Mutating a helical minibinder against a restriction endonuclease domain-containing protein

The binder covered a mixed surface on its target, a restriction endonuclease domain-containing protein: a nonpolar patch near the N-terminus, a stretch of largely polar loops, and strands with exposed hydrophobic side chains. Charged residues lay around the edges.

Target sequence: MAYQAPQYEMFSDLNSRNKDGELITNDAAIIILKEKFGFTPQIIFSAIEKADQNFNMKTAVNCASGIARWGDIGENIALQLISNEIKFNRDQGQPTLTITNNNIQIIIMSSNHNLGNVDLPISSNCSKGIETKHKIDINKYRNMTGEKLETWVLYYPSRKHEIYQDDSPSLIYELARPMSYIEMDDGKIFPTDHDCRLMFSSDSESEVQSYMSEFADESVNEDSFEIGYKNASNEE

The starting binder had 71 residues in three helices: SDDDDEEEEEKELIAFANRLIAEAEASDDPYEAAEMFLEAILIARIVGNEELDEEFEEKYEEFLEEVAAAQ

Backbone model:
């Protein structure tokens, strides 16, 4: 019974299979994004929104594919962030952002249905190939290799995600560091074991108040109509 | 990408999980079997299939009882 302790106790640490780290949200996630990656959540929201607008408005011929949306998101981020520090490439067909000073590369995927759920493991919506496996291996074997480069995944909602049932979807996304993957017999993989998950949401009562507070931090808040005109006339 | 691809990928992942369960039940190495059970449970949670998750967890608990009884 319980006295067969050696084997049973060895298995007790294996009872939990949710190996993802905590889901970090709100101000803590924003601080990490700014300090470790060097940008704000709005850059990513804007990139996804623009890709979705292109997908919706020009779907007759060109923008119907998930591959185009995938590439557009990466390019939209790069166009806002391109600098000596941030590079973008499509080597092997995979949009990859590199933040050279911080030893970070970011690959981009649509997520499974667990996006934003603290209790359930995030992963890709579809299987991934050898290039993704190699990039995750950088993390997986880091303790053995001493490699400083980190691979992070930007998980954005698939077009089938429930947020798109609304006319004005409230975007969510995660930036997460996978430390392993499930590898199927044919070599295809699904990322797993994210030791850090950062979640960002465009729609929250706290976020709305924060935006208003930032504008109210300024004399201009009482002149909200003035703010609109200032933006139009002050193209800085 | 394509909606059909997503359904087919999930189906393949579930089939892989069921094979892991079968291999775990056939294994004579309890550490190998435990790892296979737990990976199958992880797959069920990744695909969001609560019924499969519960089924696999039940099989894992039965396995743990069998290991304990064999002592």

All structures were computer models, and the effects on binding were predicted from them rather than measured. Each mutant was compared with the template, meaning the best design up to that point.

Mutant 1 had glutamine in place of Arg45 and serine in place of Val67. Arg45, in helix 2, had rested on target Pro121 and hydrogen-bonded through its backbone to target Asn114, while Val67, in helix 3, had touched target Phe11. It was a far poorer predicted binder. No reliable binding mode emerged, so lost nonpolar contact at either site was only a possible explanation.

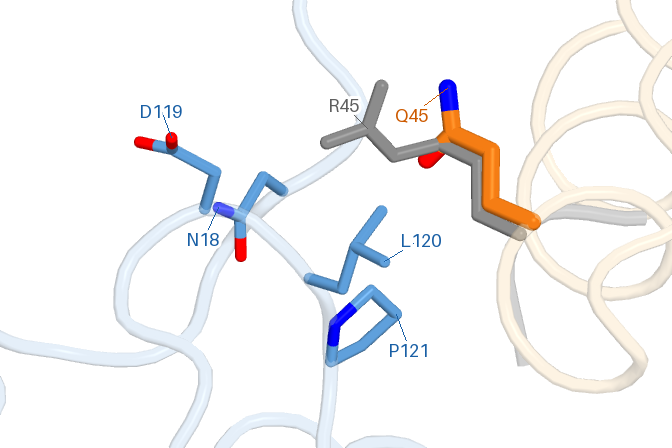
Glutamine (orange) in place of Arg45 (gray), overlaid on the template pose near target Leu120 and Pro121 (blue). In every panel, a dashed line is a polar contact in that particular model; the description keeps to bonds found in a majority of the models.

Mutant 2 put phenylalanine in place of Tyr31 and leucine in place of Phe63. The tyrosine had leaned on target Met10, and Phe63 had only grazed target Phe11. The pair was computed to be strongly unfavorable. The binder could not be placed with confidence, and those modest contacts did not explain so large an effect.

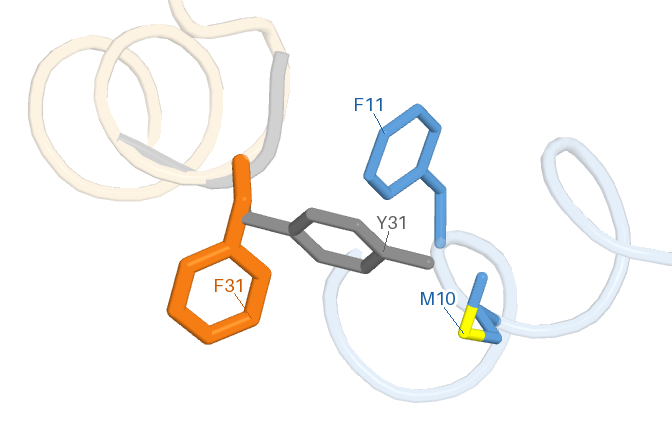
Phenylalanine in place of Tyr31, overlaid on the template pose beside target Met10 and Phe11.

Mutant 3 carried aspartate in place of Phe16 and isoleucine in place of Leu64. Phe16, in helix 1, had covered target Ile182, Met184 and Asp185, and Leu64 had met target Phe11. Affinity was expected to fall sharply. There was no dependable complex to inspect, but a short carboxylate would plausibly be ill suited to nonpolar side chains and a neighboring aspartate.

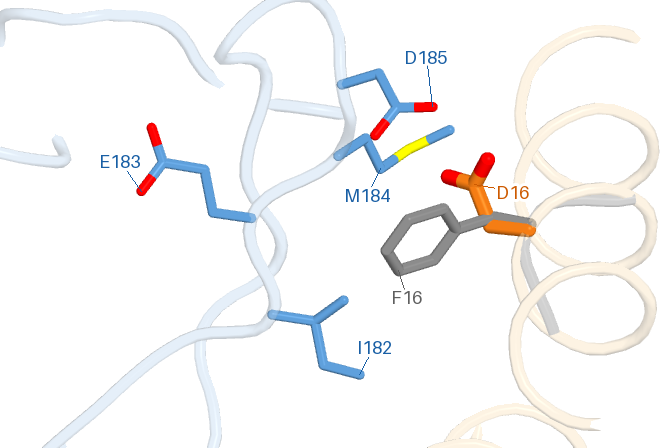
Aspartate in place of Phe16, overlaid on the template pose near target Ile182, Met184 and Asp185.

Mutant 4 had glycine in place of Ala34 and phenylalanine in place of Tyr60, which had touched target Phe11 and Asn15, respectively. This was a much poorer predicted binder, with no settled orientation. Removing only a methyl and a hydroxyl may have loosened the packing, or glycine may have destabilized helix 2.

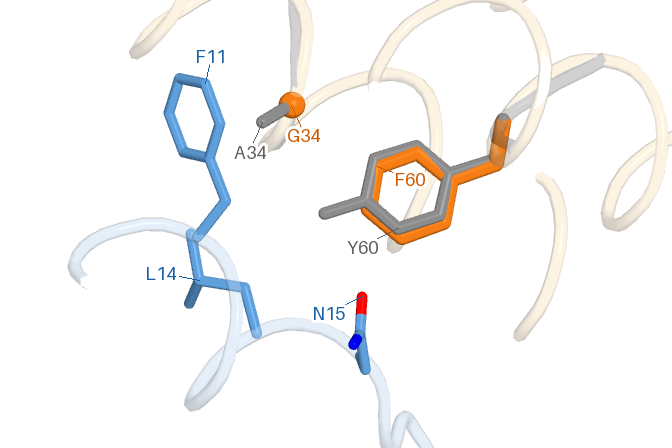
Glycine in place of Ala34 and phenylalanine in place of Tyr60, overlaid on the template pose near target Phe11 and Asn15.

Mutant 5 introduced arginine in place of Glu9 and valine in place of Phe63. Glu9 had hydrogen-bonded to target Ser127, including its backbone, while Phe63 had lain at the fringe of target Phe11. The mutations were computed to be very unfavorable, and the binder's position became uncertain. Arginine cannot accept hydrogen bonds as a carboxylate does, although shrinking Phe63 could also have disturbed the binder's own packing.

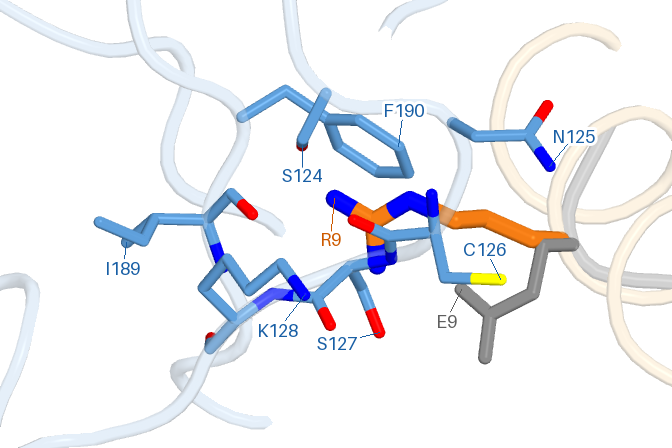
Arginine in place of Glu9, overlaid on the template pose near target Cys126, Ser127 and Lys128.

Mutant 6 had arginine in place of Glu12 and lysine in place of Leu38. Glu12 had paired with target Lys188 but sat near the like-charged Asp186, and Leu38 had contacted target Leu14 and Arg17. It was a better predicted binder and became the template, with both mutations kept. Arg12 lay against target Met184 and formed a salt bridge with Asp186, while Lys38 stayed on Leu14. The binder also shifted: its Asp3 paired with target Arg159, its Arg45 reached target Arg17, and its Glu9 lost the bond to the target Ser127 backbone. Turning repulsion into attraction probably helped, though neither mutation was tested alone.

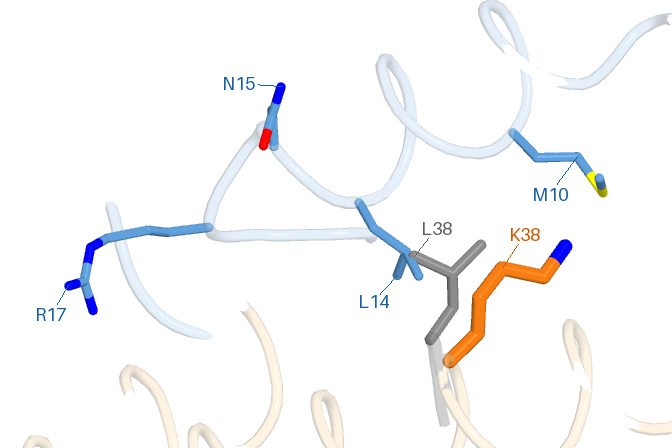
Lysine in place of Leu38, with target Leu14, Asn15 and Arg17.

Mutant 7 put phenylalanine in place of Leu42 and methionine in place of Leu64. Leu42, in helix 2, had nestled among target Pro121, Ile182 and Thr192, and Leu64 had rested on target Phe11. The changes were expected to reduce affinity greatly. Both new side chains kept the same partners, so the contacts gave no clear reason. A rigid ring may simply have fitted the leucine's space less well.

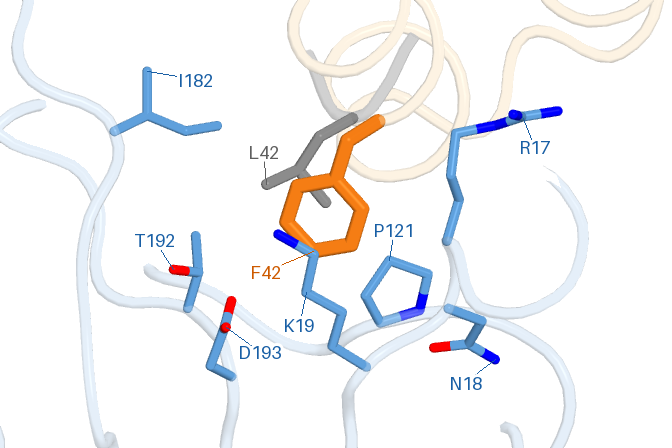
Phenylalanine in place of Leu42, among target Pro121, Ile182 and Thr192.

Mutant 8 carried alanine in place of Phe16 and tyrosine in place of Arg45. Phe16 had spanned target Ile182, Met184 and Asp185. Arg45 had touched target Arg17 and Pro121 and hydrogen-bonded to the target backbone at Ser16 and Arg17. The result was a far poorer predicted binder. Ala16 reached only Met184, and Tyr45 kept the packing and added target Asn18 but lost the bonds to Ser16 and Arg17. These losses apparently outweighed binder Glu9 regaining its bond to the target Ser127 backbone.

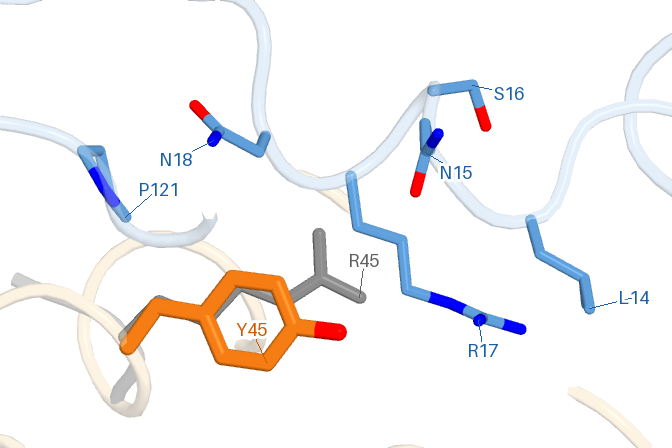
Tyrosine in place of Arg45, with target Ser16, Arg17, Asn18 and Pro121.

Mutant 9 had glutamine in place of Arg45 and tyrosine in place of Ile46. Both original residues had touched target Pro121, and Ile46 had also met target Ser123 and bonded through its backbone to target Asn112. This combination was computed to be highly unfavorable and gave no trustworthy pose. Glutamine may have lacked arginine's reach and charge, or tyrosine may have crowded the target loop.

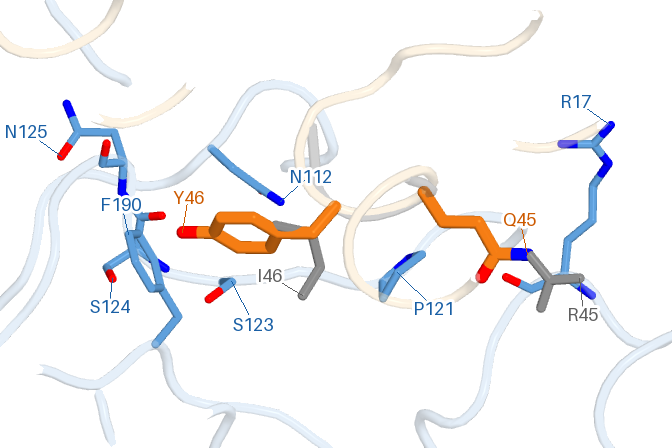
Glutamine in place of Arg45 and tyrosine in place of Ile46, overlaid on the template pose near target Pro121 and Ser123.

Mutant 10 introduced serine in place of Glu9 and valine in place of Leu42. Glu9 had touched target Cys126 and bonded to Ser127, while Leu42 had sat between target Pro121, Ile182 and Thr192. It was a poorer predicted binder. Ser9 contacted target Phe190 instead, and Val42 only skimmed the leucine's partners. Both side chains were probably too short, and a new contact between binder Phe16 and target Glu183 did not compensate.

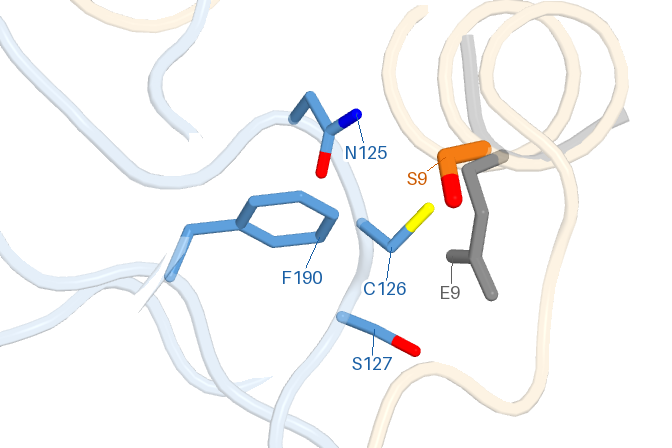
Serine in place of Glu9, with target Cys126, Ser127 and Phe190.

Mutant 11 put lysine in place of Phe16 and glycine in place of Ala17. The ring had lain across target Ile182, Met184 and Asp185, whereas Ala17 had made no lasting target contact. The pair was computed to be favorable, and both mutations entered the template. Lys16 still lay on Ile182 and Met184 and added a hydrogen bond to the target Glu183 backbone. Gly17 stayed off the target, and binder Tyr31 picked up target Phe11. Lysine likely suited this strand by combining a long nonpolar stem with a hydrogen-bond donor, which neither aspartate nor alanine offered, though glycine's share remained unknown.

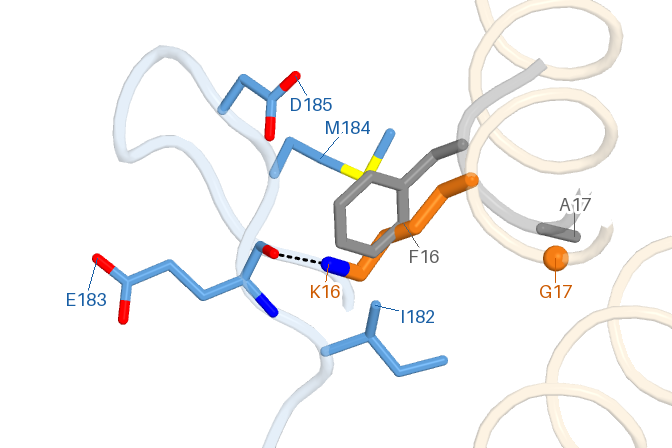
Lysine in place of Phe16 and glycine in place of Ala17, with target Ile182, Glu183 and Met184.

Mutant 12 had glutamine in place of Asp3 and tyrosine in place of Leu42. Asp3 had formed a salt bridge with target Arg159, and Leu42 had contacted target Pro121, Ile182 and Thr192. A large reduction in affinity was expected. Gln3 lost the bridge and merely brushed target Lys160. Tyr42 kept the leucine's partners, reached target Lys19 and bonded to the target Asp193 backbone. As with phenylalanine, the ring may have fitted poorly despite its contacts.

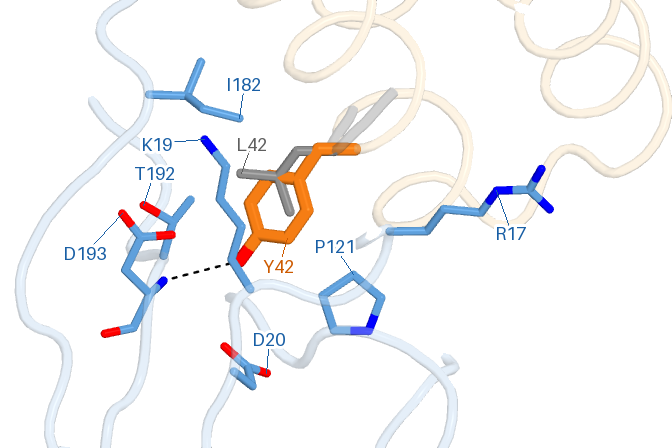
Tyrosine in place of Leu42, with target Lys19, Pro121, Ile182 and Asp193.

Mutant 13 carried methionine in place of Tyr31 and glutamate in place of Ala68. Tyr31 had touched target Met10 and Phe11, while Ala68 had no regular partner. Predicted affinity was about the same, and the template stayed. Neither new residue held a target contact, suggesting that the tyrosine's packing was dispensable here.

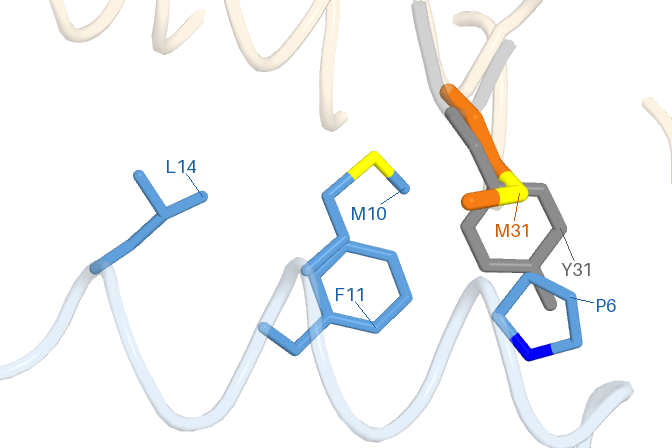
Methionine in place of Tyr31, with target Met10 and Phe11.

Mutant 14 combined glycine in place of Asp2 with glutamate in place of Ala68. Asp2, ahead of helix 1, had just grazed target Cys126, and Ala68 had made no consistent contact. The pair was computed to be neutral and was not kept. Gly2 remained marginal, and Glu68 this time touched target Tyr8, a peripheral contact that seemed to add little.

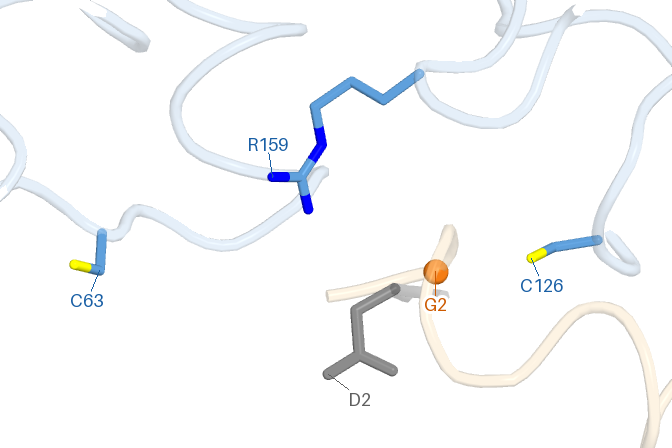
Glycine in place of Asp2, with target Cys63, Cys126 and Arg159.

Mutant 15 had glutamate in place of Asp2 and phenylalanine in place of Leu64. Asp2 had lightly touched target Cys126, and Leu64 had leaned on target Phe11. It was a comparable predicted binder, so the template was retained. Glu2 reached target Gly66, and Phe64 met target Gln7 and Met10 instead of Phe11. Binder Lys38 gained target Asp13, while binder Tyr31 lost Phe11. The gains and losses may have roughly cancelled.

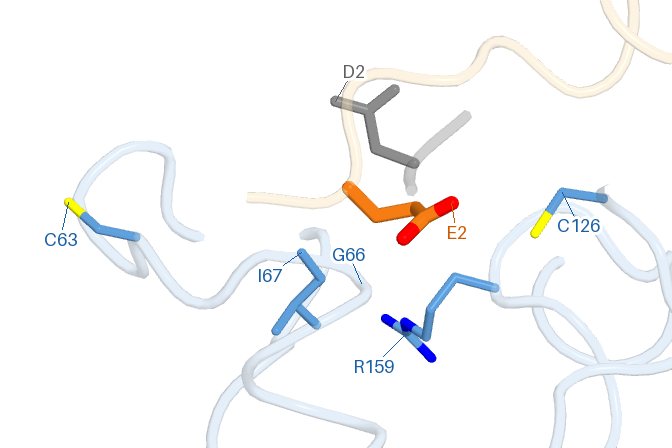
Glutamate in place of Asp2, with target Gly66, Ile67 and Cys126.

Mutant 16 put glutamate in place of Asp3 and threonine in place of Glu65. Asp3 had paired with target Arg159, and Glu65 had lacked a stable target partner. Affinity was expected to stay much the same, and neither mutation was carried forward. Glu3 only brushed target Arg159 and Lys160, and Thr65 stayed off the interface, so the exposed salt bridge probably mattered little.

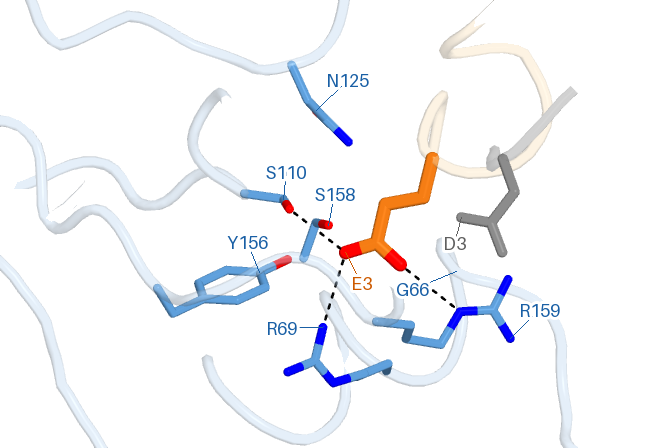
Glutamate in place of Asp3, with target Ser158 and Arg159.

Mutant 17 introduced lysine in place of Glu39 and alanine in place of Leu42. Glu39 had scarcely reached target Ile182, whereas Leu42 had packed against it and target Pro121 and Thr192. This was a much poorer predicted binder. Lys39 remained peripheral and Ala42 lost contact with the target, while binder Lys16 left Ile182 and paired with target Asp185. Vacating the leucine's site was the likelier cause, though the charge reversal could have contributed.

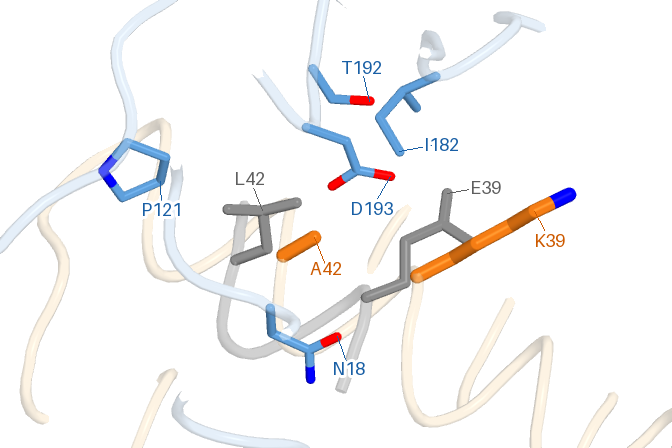
Lysine in place of Glu39 and alanine in place of Leu42, with target Pro121, Ile182 and Thr192.

Mutant 18 had lysine in place of Glu9 and alanine in place of Val67. Glu9 had touched target Cys126 and Phe190 and bonded to Ser127, and Val67 had rested on target Phe11. The mutations were computed to be strongly unfavorable. Lys9 only grazed target Asn125, Ala67 fell short of Phe11, and binder Glu6 lost its contact with Asn125. Two separate parts of the interface seemed to have loosened together.

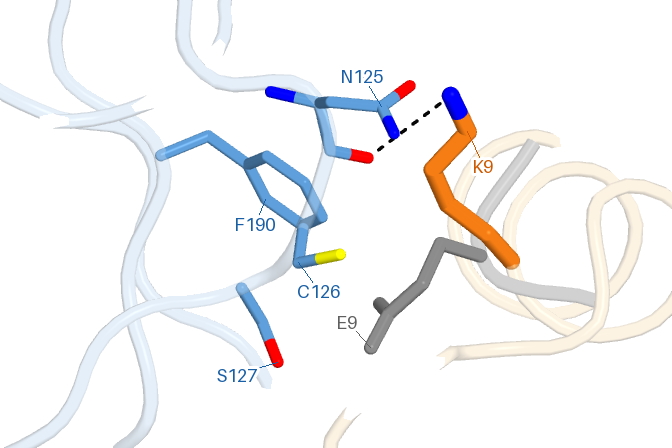
Lysine in place of Glu9, with target Asn125, Cys126, Ser127 and Phe190.

The best design was mutant 11, a far better predicted binder than the start, with a confidently modelled interface. It carried arginine in place of Glu12, lysine in place of Phe16, glycine in place of Ala17 and lysine in place of Leu38.

Final sequence: SDDDDEEEEEKRLIAKGNRLIAEAEASDDPYEAAEMFKEAILIARIVGNEELDEEFEEKYEEFLEEVAAAQ

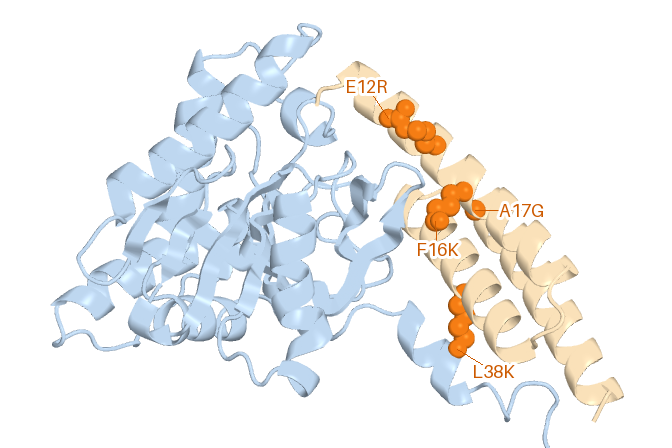
The final complex, with the target pale blue, the binder pale orange and side chains that differ from the start as orange spheres.

Because mutations came in pairs, the preferences at single positions are inferences. In helix 2, the predictions favored a medium-sized aliphatic side chain, Leu42, against target Pro121, Ile182 and Thr192. Every mutant with a smaller or aromatic residue there was a poorer predicted binder. They also favored keeping binder Arg45 and Ile46 around target Pro121, and accepted Lys38, which in the final model lay on target Leu14 and bonded to its backbone.

In helix 1, the predictions favored Glu9 as a hydrogen-bond acceptor for target Ser127, and long, positive side chains at positions 12 and 16 near target Met184 and its acidic neighbors, although the Arg12 salt bridge was not among the final contacts. Binder Leu13, Arg19 and Ile43 also engaged this region but were never varied.

Around target Phe11, the predictions favored retaining nonpolar cover, including binder Ala34 and Val67, while binder positions 31 and 64 tolerated some change, as did the peripheral positions 2, 3, 65 and 68. They argued against resizing Leu42, replacing Arg45, putting a positive charge at position 9 or a short side chain at position 16, and shrinking Ala34, Phe63 or Val67.